# Side-chain changes in a minibinder for a Kingella DUF4303 domain-containing protein

Target sequence: MPNPQTRYAADFAARLRQAIAAIPAAQRGDIYALSLWFYCEEDDERYPCILFSYNTETHYRRQIARASGASEARWNFAFWLQDEAPASVTLGGENDAALAQWFAASPYHFSDVDHEAALGAAFCAEFIETVINTMRQLFADGTIAGAFGRDIPAIIHKLEYYAVPNSWTKHANPKGLANEFLAWANSV

Starting binder: GFTYTKEELIAKLKEYLEIVIEKAPDDTELINKVESIIEKLENSDDQIVYFKALALLIKLKRRFGR

Here is the predicted structure of the unmutated complex.
């Protein structure tokens, strides 16, 4: 029987493949980047989640006038579709039973009365490794290139939208694929 | 603000506050949370406050289907 962490990773991967498959084929050519927005529901590190979403060339062009310039409109998540993307979906979070089983079995388990910031941070780091490993798997097995006609970058980020050289994104993507995002992120 | 302006986000959260009060009046913790984030958003230009408010809106949309 696989342990709860392994079961969650398989469940996360399956749900992410379903989300990608749900994107109407006619819309995929306009998509230039995937978004994996990490945050903890309820500000509670027992409930890490990803909003899976994406951005399109069409939406990017509409946003240029609202941004400081084209690079910001293109790479700053604040200007992206977010939950308005039709196939966007939350993975993980407060009501994810498989995630709760993993947390409960993890060495980082804590309750409301024993909350430990270090344990929460450690669990979230493991959750992020699951996300990174899933993206590496989807790139390596051709899921991304198959869905979009080419590899497109997947941006993994948190609430800080503008200022982070993001090792998560670097590690999740084939070498060089996220370079344009990373260059923008480092210039701000 | 960005895809939603700050004002649009506040307006959406107020809409969902009415929905929560109507459909889950006993969930006083959720009601208080929505009221609190609206107040913080009204009184702050902090991007972290903005994105926490957006995360709450996404959760409300998931629960109440709007």
């Amino acid at each position: 029987m696989p342990n709860p962490q392994t079961r969650y990773a398989a469940d996360f991967a399956a749900r992410l493949r379903q989300a990608i498959a749900a994107i109407p084929a006619a819309q995929r050519g306009d998509i230039y980047a995937l978004s994996l927005w990490f945050y903890c529901e309820e500000d509670d590190e027992r409930y890490p989640c990803i909003l899976f979403s994406y951005n399109t060339e069409t939406h990017y062009r509409r946003q240029i006038a609202r941004a400081s310039g084209a690079s910001e409109a293109r790479w700053n998540f604040a200007f992206w579709l977010q939950d308005e993307a039709p196939a966007s979906v939350t993975l993980g979070g407060e009501n994810d039973a498989a995630l709760a089983q993993w947390f409960a079995a993890s060495p980082y388990h804590f309750s409301d009365v024993d909350h430990e910031a270090a344990l929460g941070a450690a669990f979230c780091a493991e959750f992020i490794e699951t996300v990174i490993n899933t993206m590496r798997q989807l790139f390596a097995d051709g899921t991304i290139a198959g869905a979009f006609g080419r590899d497109i970058p997947a941006i993994i980020h948190k609430l800080e939208y503008y200022a982070v050289p993001n090792s998560w994104t670097k590690h999740a993507n084939p070498k060089g694929l996220a370079n344009e995002f990373l260059a923008w992120a480092n210039s701000v | 603000g960005f895809t939603y302006t700050k004002e649009e986000l506040i307006a959406k959260l107020k809409e969902y506050l009415e929905i929560v009060i109507e459909k889950a009046p006993d969930d006083t913790e959720l009601i208080n949370k929505v009221e609190s984030i609206i107040e913080k958003l009204e009184n702050s230009d902090d991007q972290i406050v903005y994105f926490k408010a957006l995360a709450l809106l996404i959760k409300l949309k998931r629960r109440f289907g709007r």

Every structure and binding effect described here is a computational prediction, not a measurement.

## K33A, K52Q and R62F

With these changes, binding would probably be compromised, so the starting binder remains the reference. Binder K33, K52 and R62 form salt bridges with target E42, D43 and E41, respectively. The replacements are all uncharged and the variant has no reliable pose, which suggests that positive charge matters somewhere along this acidic loop.

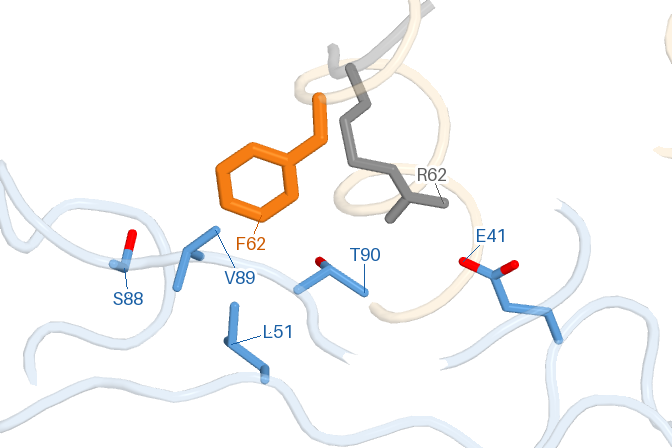
R62F near target E41, V89 and T90, with the old side chain gray, the new one orange and target residues blue. In every panel, a dashed line is a polar contact in that particular model; some don't hold up in repeat predictions, and the text doesn't count them.

## F2Y, T3D and K61A

Predicted affinity stands far below the reference, with no dependable pose. Binder T3, in the N-terminal loop, hydrogen-bonds to the backbone of target F79 and W80, and K61 pairs with target D83. Aspartate may suit that backbone poorly, and alanine cannot form a salt bridge. The added hydroxyl at position 2 cannot be judged separately.

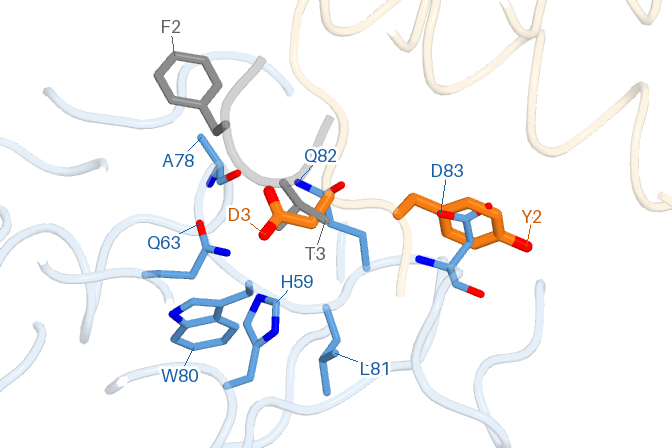
F2Y and T3D, laid onto the earlier pose, near target H59, A78 and W80.

## F2Y, L54I and R62Q

Modeling suggests that the binder gains affinity, and this variant becomes the reference. Y2 keeps the phenylalanine's contacts with target R66, A78 and F79. In helix 3, I54 still rests on target W37 and now reaches Q82. Q62 gives up the salt bridge to target E41 but lies against V89 and hydrogen-bonds to the T90 backbone, so position 62 apparently needs no charge.

Elsewhere, binder K59 trades target E42 and E94 for E41, and K61 loses D83. Binder K33 picks up target E94, which also has binder E29 close by. No single change can take the credit.

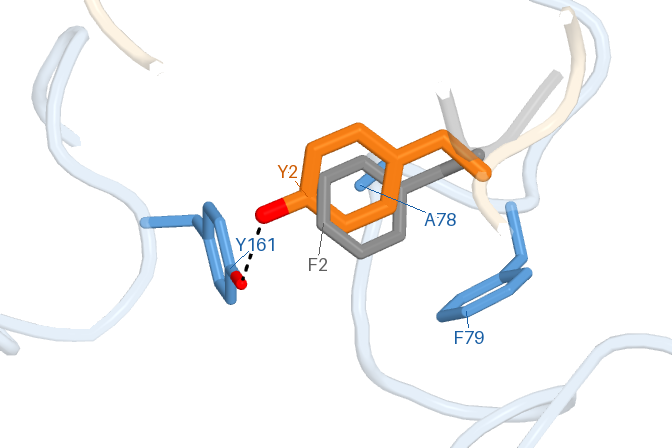
F2Y beside target A78, F79 and Y161.

## Q47E, I58F and K59H

Relative to the reference, computed affinity is sharply lowered. Binder Q47 lies against target Y161 and Y162, I58 against L51, Q82 and D83, and K59 pairs with E41. The variant finds no convincing pose. Phenylalanine may crowd the space at 58, while mostly neutral histidine and an added glutamate plausibly make a poorer match for an acidic surface.

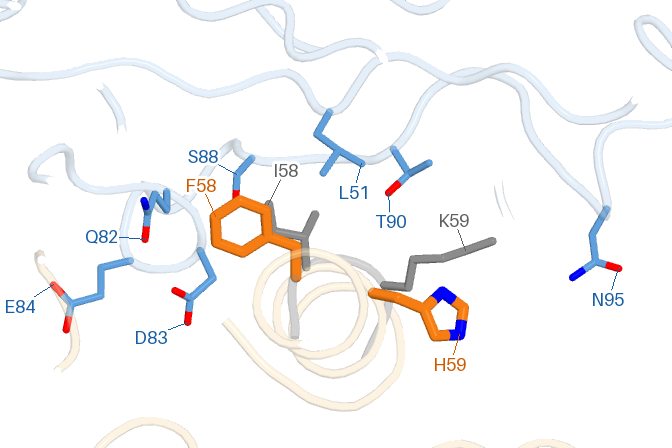
I58F and K59H, laid onto the earlier pose, near target L51, D83 and T90.

## K33I, F51Y and I54V

These changes would probably weaken binding severely, and the pose becomes uncertain. Isoleucine cannot replace the salt bridges from binder K33 to target E42 and E94. Binder F51 nestles among target W37, A78, L159 and Y161, where a hydroxyl could be costly to bury. Valine at 54 offers less surface to target W37.

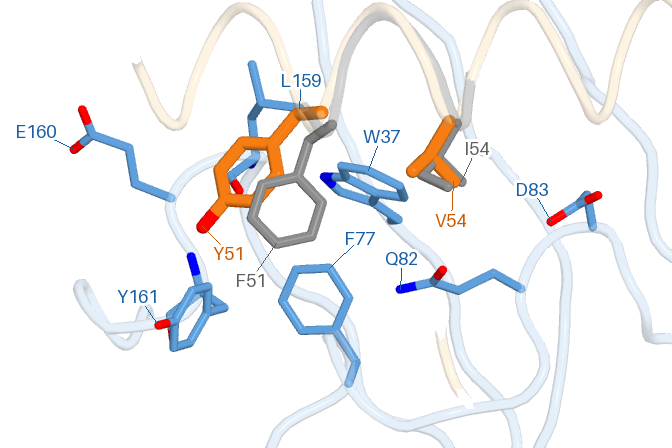
F51Y and I54V, laid onto the earlier pose, near target W37, F77 and L159.

## E29K, A55G and I58V

Predicted affinity stands above the reference, and all three changes carry forward. In helix 2, E29K turns a like-charge encounter with target E94 into a salt bridge, the clearest chemical rationale here. G55 only grazes target Y39, where alanine sat snugly. V58 keeps target L51 and D83 and exchanges Q82 for S88 and V89. Smaller side chains may let helix 3 settle differently, though none of these changes is isolated. Binder T3 also loses touch with target F79.

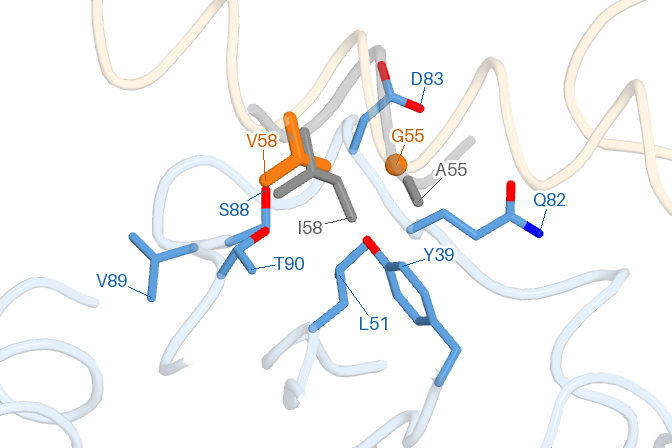
I58V and A55G near target Y39, L51, S88 and V89.

## T3L, Q47W and Q62Y

The modeled binder loses much of its affinity and has no settled pose. Leucine lacks the hydroxyl that lets binder T3 hydrogen-bond to the target W80 backbone. Tryptophan adds bulk where Q47 only skims target A78 and L159. Tyrosine, like phenylalanine earlier, may be too large for position 62, beside target V89 and T90.

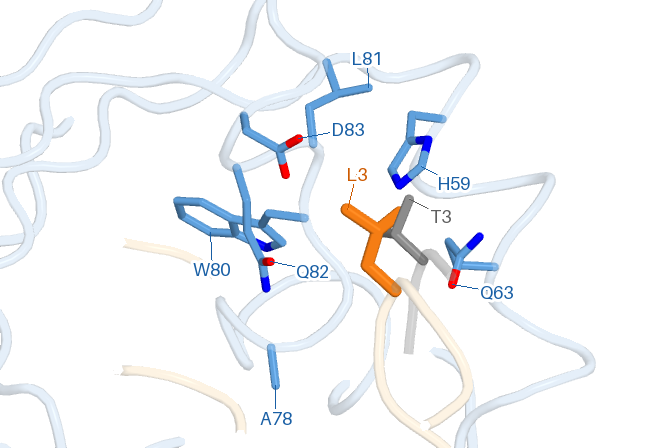
T3L near target H59, A78 and W80.

## K33R

Computed affinity is neither clearly raised nor lowered, so the reference keeps K33. Arginine preserves the salt bridges to target E42 and E94 and adds some packing against E42. Either positive side chain seems to serve.

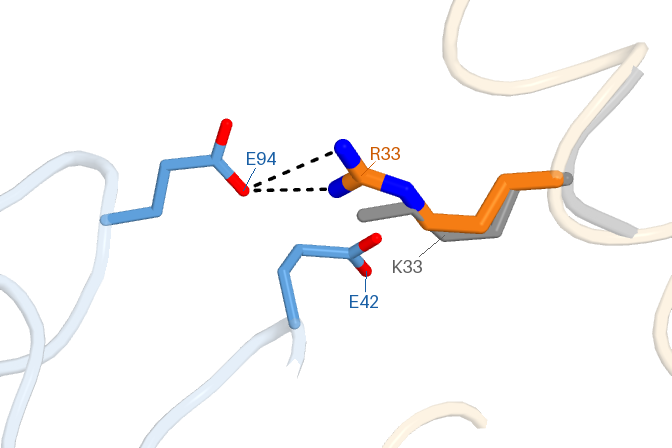
K33R with target E42 and E94.

## T3S, E15K, K33R and L56I

Binding would probably be improved, and this set becomes the reference. R33 again pairs with target E42 and E94, but it made little difference alone. S3 only brushes target W80, L81, Q82 and E84, without threonine's hydrogen bonds. Binder positions 15 and 56 have no lasting target contact before or after, and binder Y2 and Y4 each lose an interaction.

The contacts do not explain the gain. E15K might help by making the binder more positive toward an acidic site.

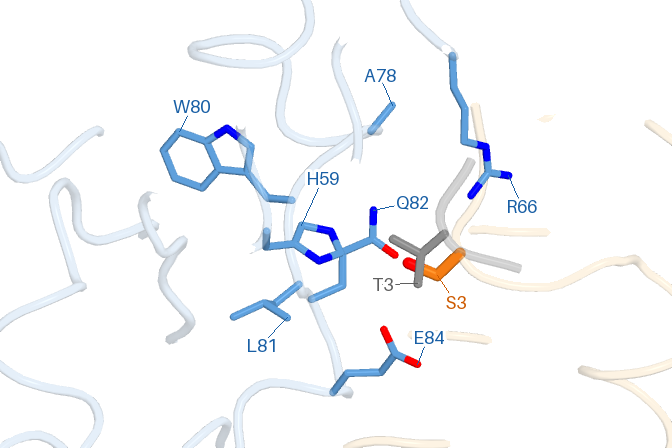
T3S near target W80, L81, Q82 and E84.

## S3G, F51V and K52E

Predicted affinity falls far below the reference, with no trustworthy pose. Valine probably cannot fill the space binder F51 occupies among target W37, F77, A78, Q82 and L159. K52E puts a negative charge where lysine paired with target D43, and glycine may loosen the binder's N-terminal loop.

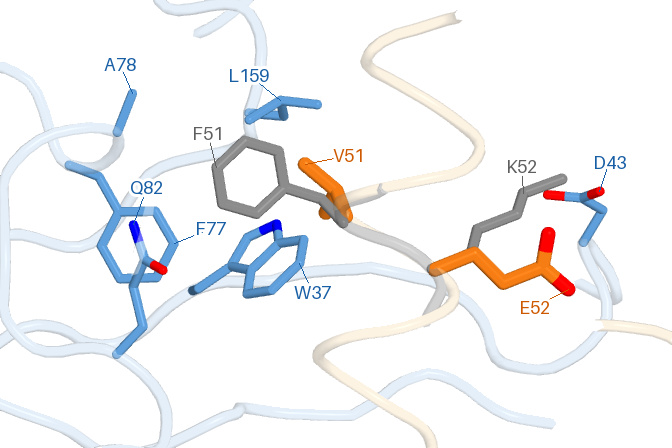
F51V and K52E, laid onto the earlier pose, near target W37, D43 and L159.

## Y4F, G55S, K59N and R66D

Modeling suggests a large loss of affinity and leaves the pose unresolved. Y4F removes the hydroxyl from a residue that hydrogen-bonds to target D83, and K59N removes the charge facing target E41. The binder's own R66 hydrogen-bonds to target P86 and S88, which a short aspartate is unlikely to reproduce. Serine at 55 adds a polar group near target Y39 and L51.

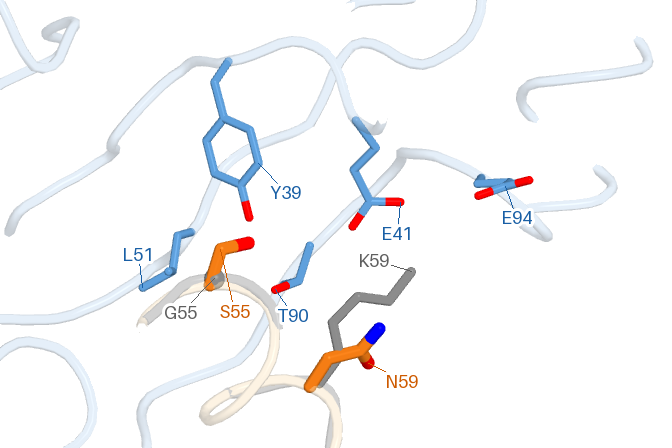
K59N and G55S, laid onto the earlier pose, near target Y39, E41 and L51.

## T5S

Predicted affinity is raised, and this variant becomes the reference. Neither threonine nor serine at binder position 5 touches the target consistently, yet other residues gain contacts. Binder S3 now hydrogen-bonds to target H59 and, backbone to backbone, to A78, while binder K12 gains a salt bridge to target D83. The effect seems indirect, perhaps because dropping a methyl group lets the N-terminal loop seat better.

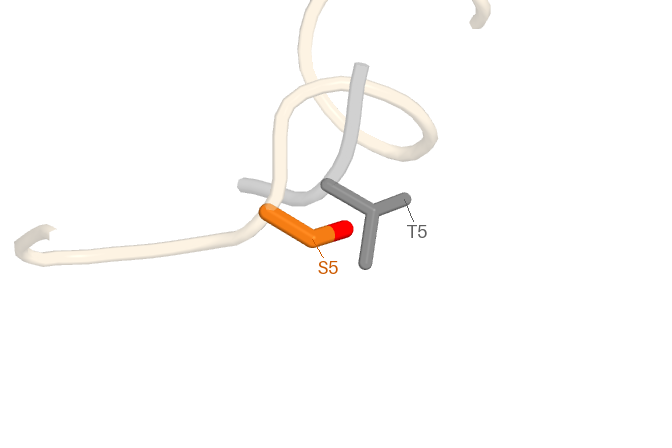
T5S, with no target residue close enough to draw.

## G1F, Y2Q, F51W and V58H

Binding would probably be badly compromised, and no clear pose emerges. Tryptophan may overfill the site of binder F51, by target W37 and L159. Histidine brings a polar ring to where V58 meets target L51 and V89. Binder G1 only grazes target F79, and Y2 holds target R66 through a backbone hydrogen bond, so the contacts say less about those changes.

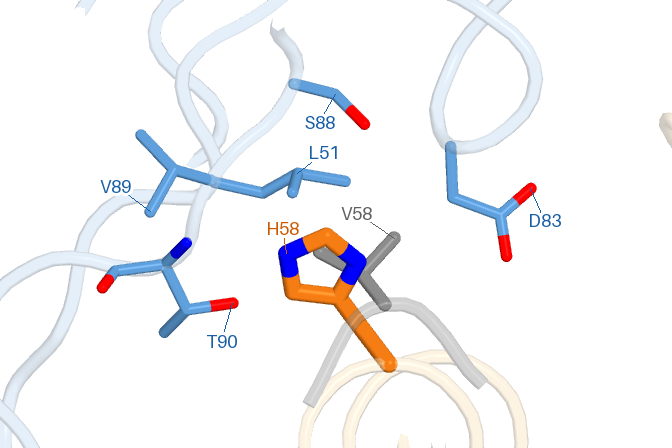
V58H near target L51, D83 and V89.

## G1S, Y50I and F51Y

Computed affinity stands far below the reference, again without a reliable pose. Binder G1 and Y50 make only glancing contact with target F79 and Q82, respectively, whereas F51 is extensively packed. That makes the hydroxyl at 51 the leading suspect, consistent with the earlier F51Y variant, although the other changes could disturb the binder's own structure.

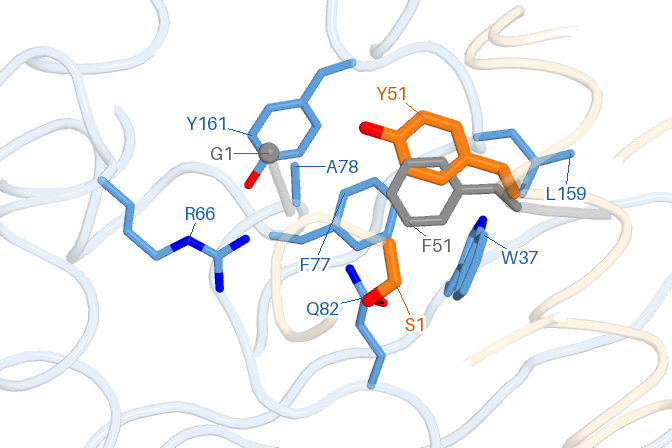
F51Y and G1S near target W37, R66, F77 and L159.

## Y4W, K12A, Y50F and K52H

The modeled binder loses a great deal of affinity, and its pose is uncertain. K12A removes salt bridges to target D83 and E84, while Y4W replaces the tyrosine that fits against those same residues. K52H probably gives up the pairing with target D43. Y50F looks milder, since that binder residue hardly reaches the target.

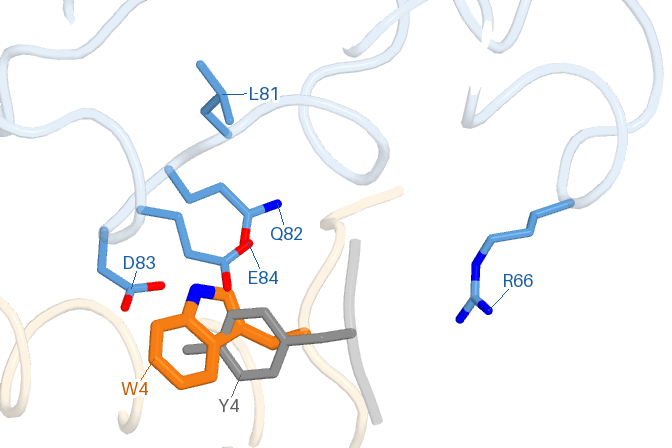
Y4W, laid onto the earlier pose, near target Q82, D83 and E84.

## What this target wants from a binder

The best design is the T5S variant, with a confidently modeled interface and predicted binding far better than the start. It carries F2Y, T3S, T5S, E15K, E29K, K33R, L54I, A55G, L56I, I58V and R62Q.

Final binder: GYSYSKEELIAKLKKYLEIVIEKAPDDTKLINRVESIIEKLENSDDQIVYFKAIGILVKLKQRFGR

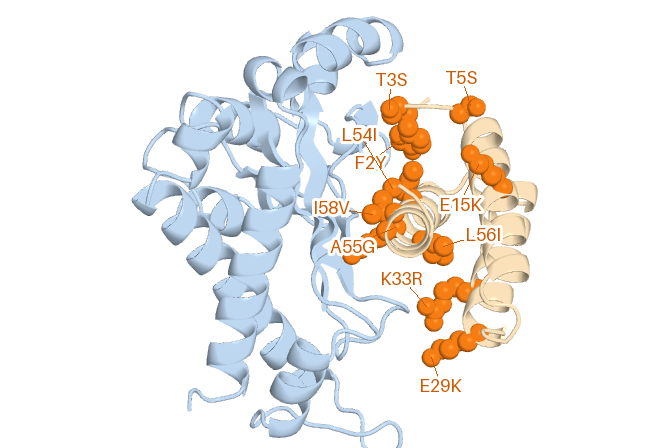
The final complex, with the target pale blue, the binder pale orange and side chains that differ from the start as orange spheres.

The predictions favor a closely fitted hydrophobic center, with binder F51 against target W37, F77 and L159, and a compact aliphatic residue such as V58 against target L51 and V89. Around it they favor positive side chains facing the target's acids: binder K12 and K61 at D83, K29 at E94, lysine or arginine at 33 by E42 and E94, K52 at D43 and K59 at E41.

They also favor neutral, polar Q62 beside the target T90 backbone. In the binder's N-terminal loop, the preferred pattern is a small hydroxyl side chain at 3, tyrosine at 4 against target D83 and E84, and serine at 5.

The predictions argue against replacing F51, putting rings at 58 or 62, or removing the positive charge at 33, 52 or 59. Those changes always came with others, so these warnings are inferences from recurring patterns.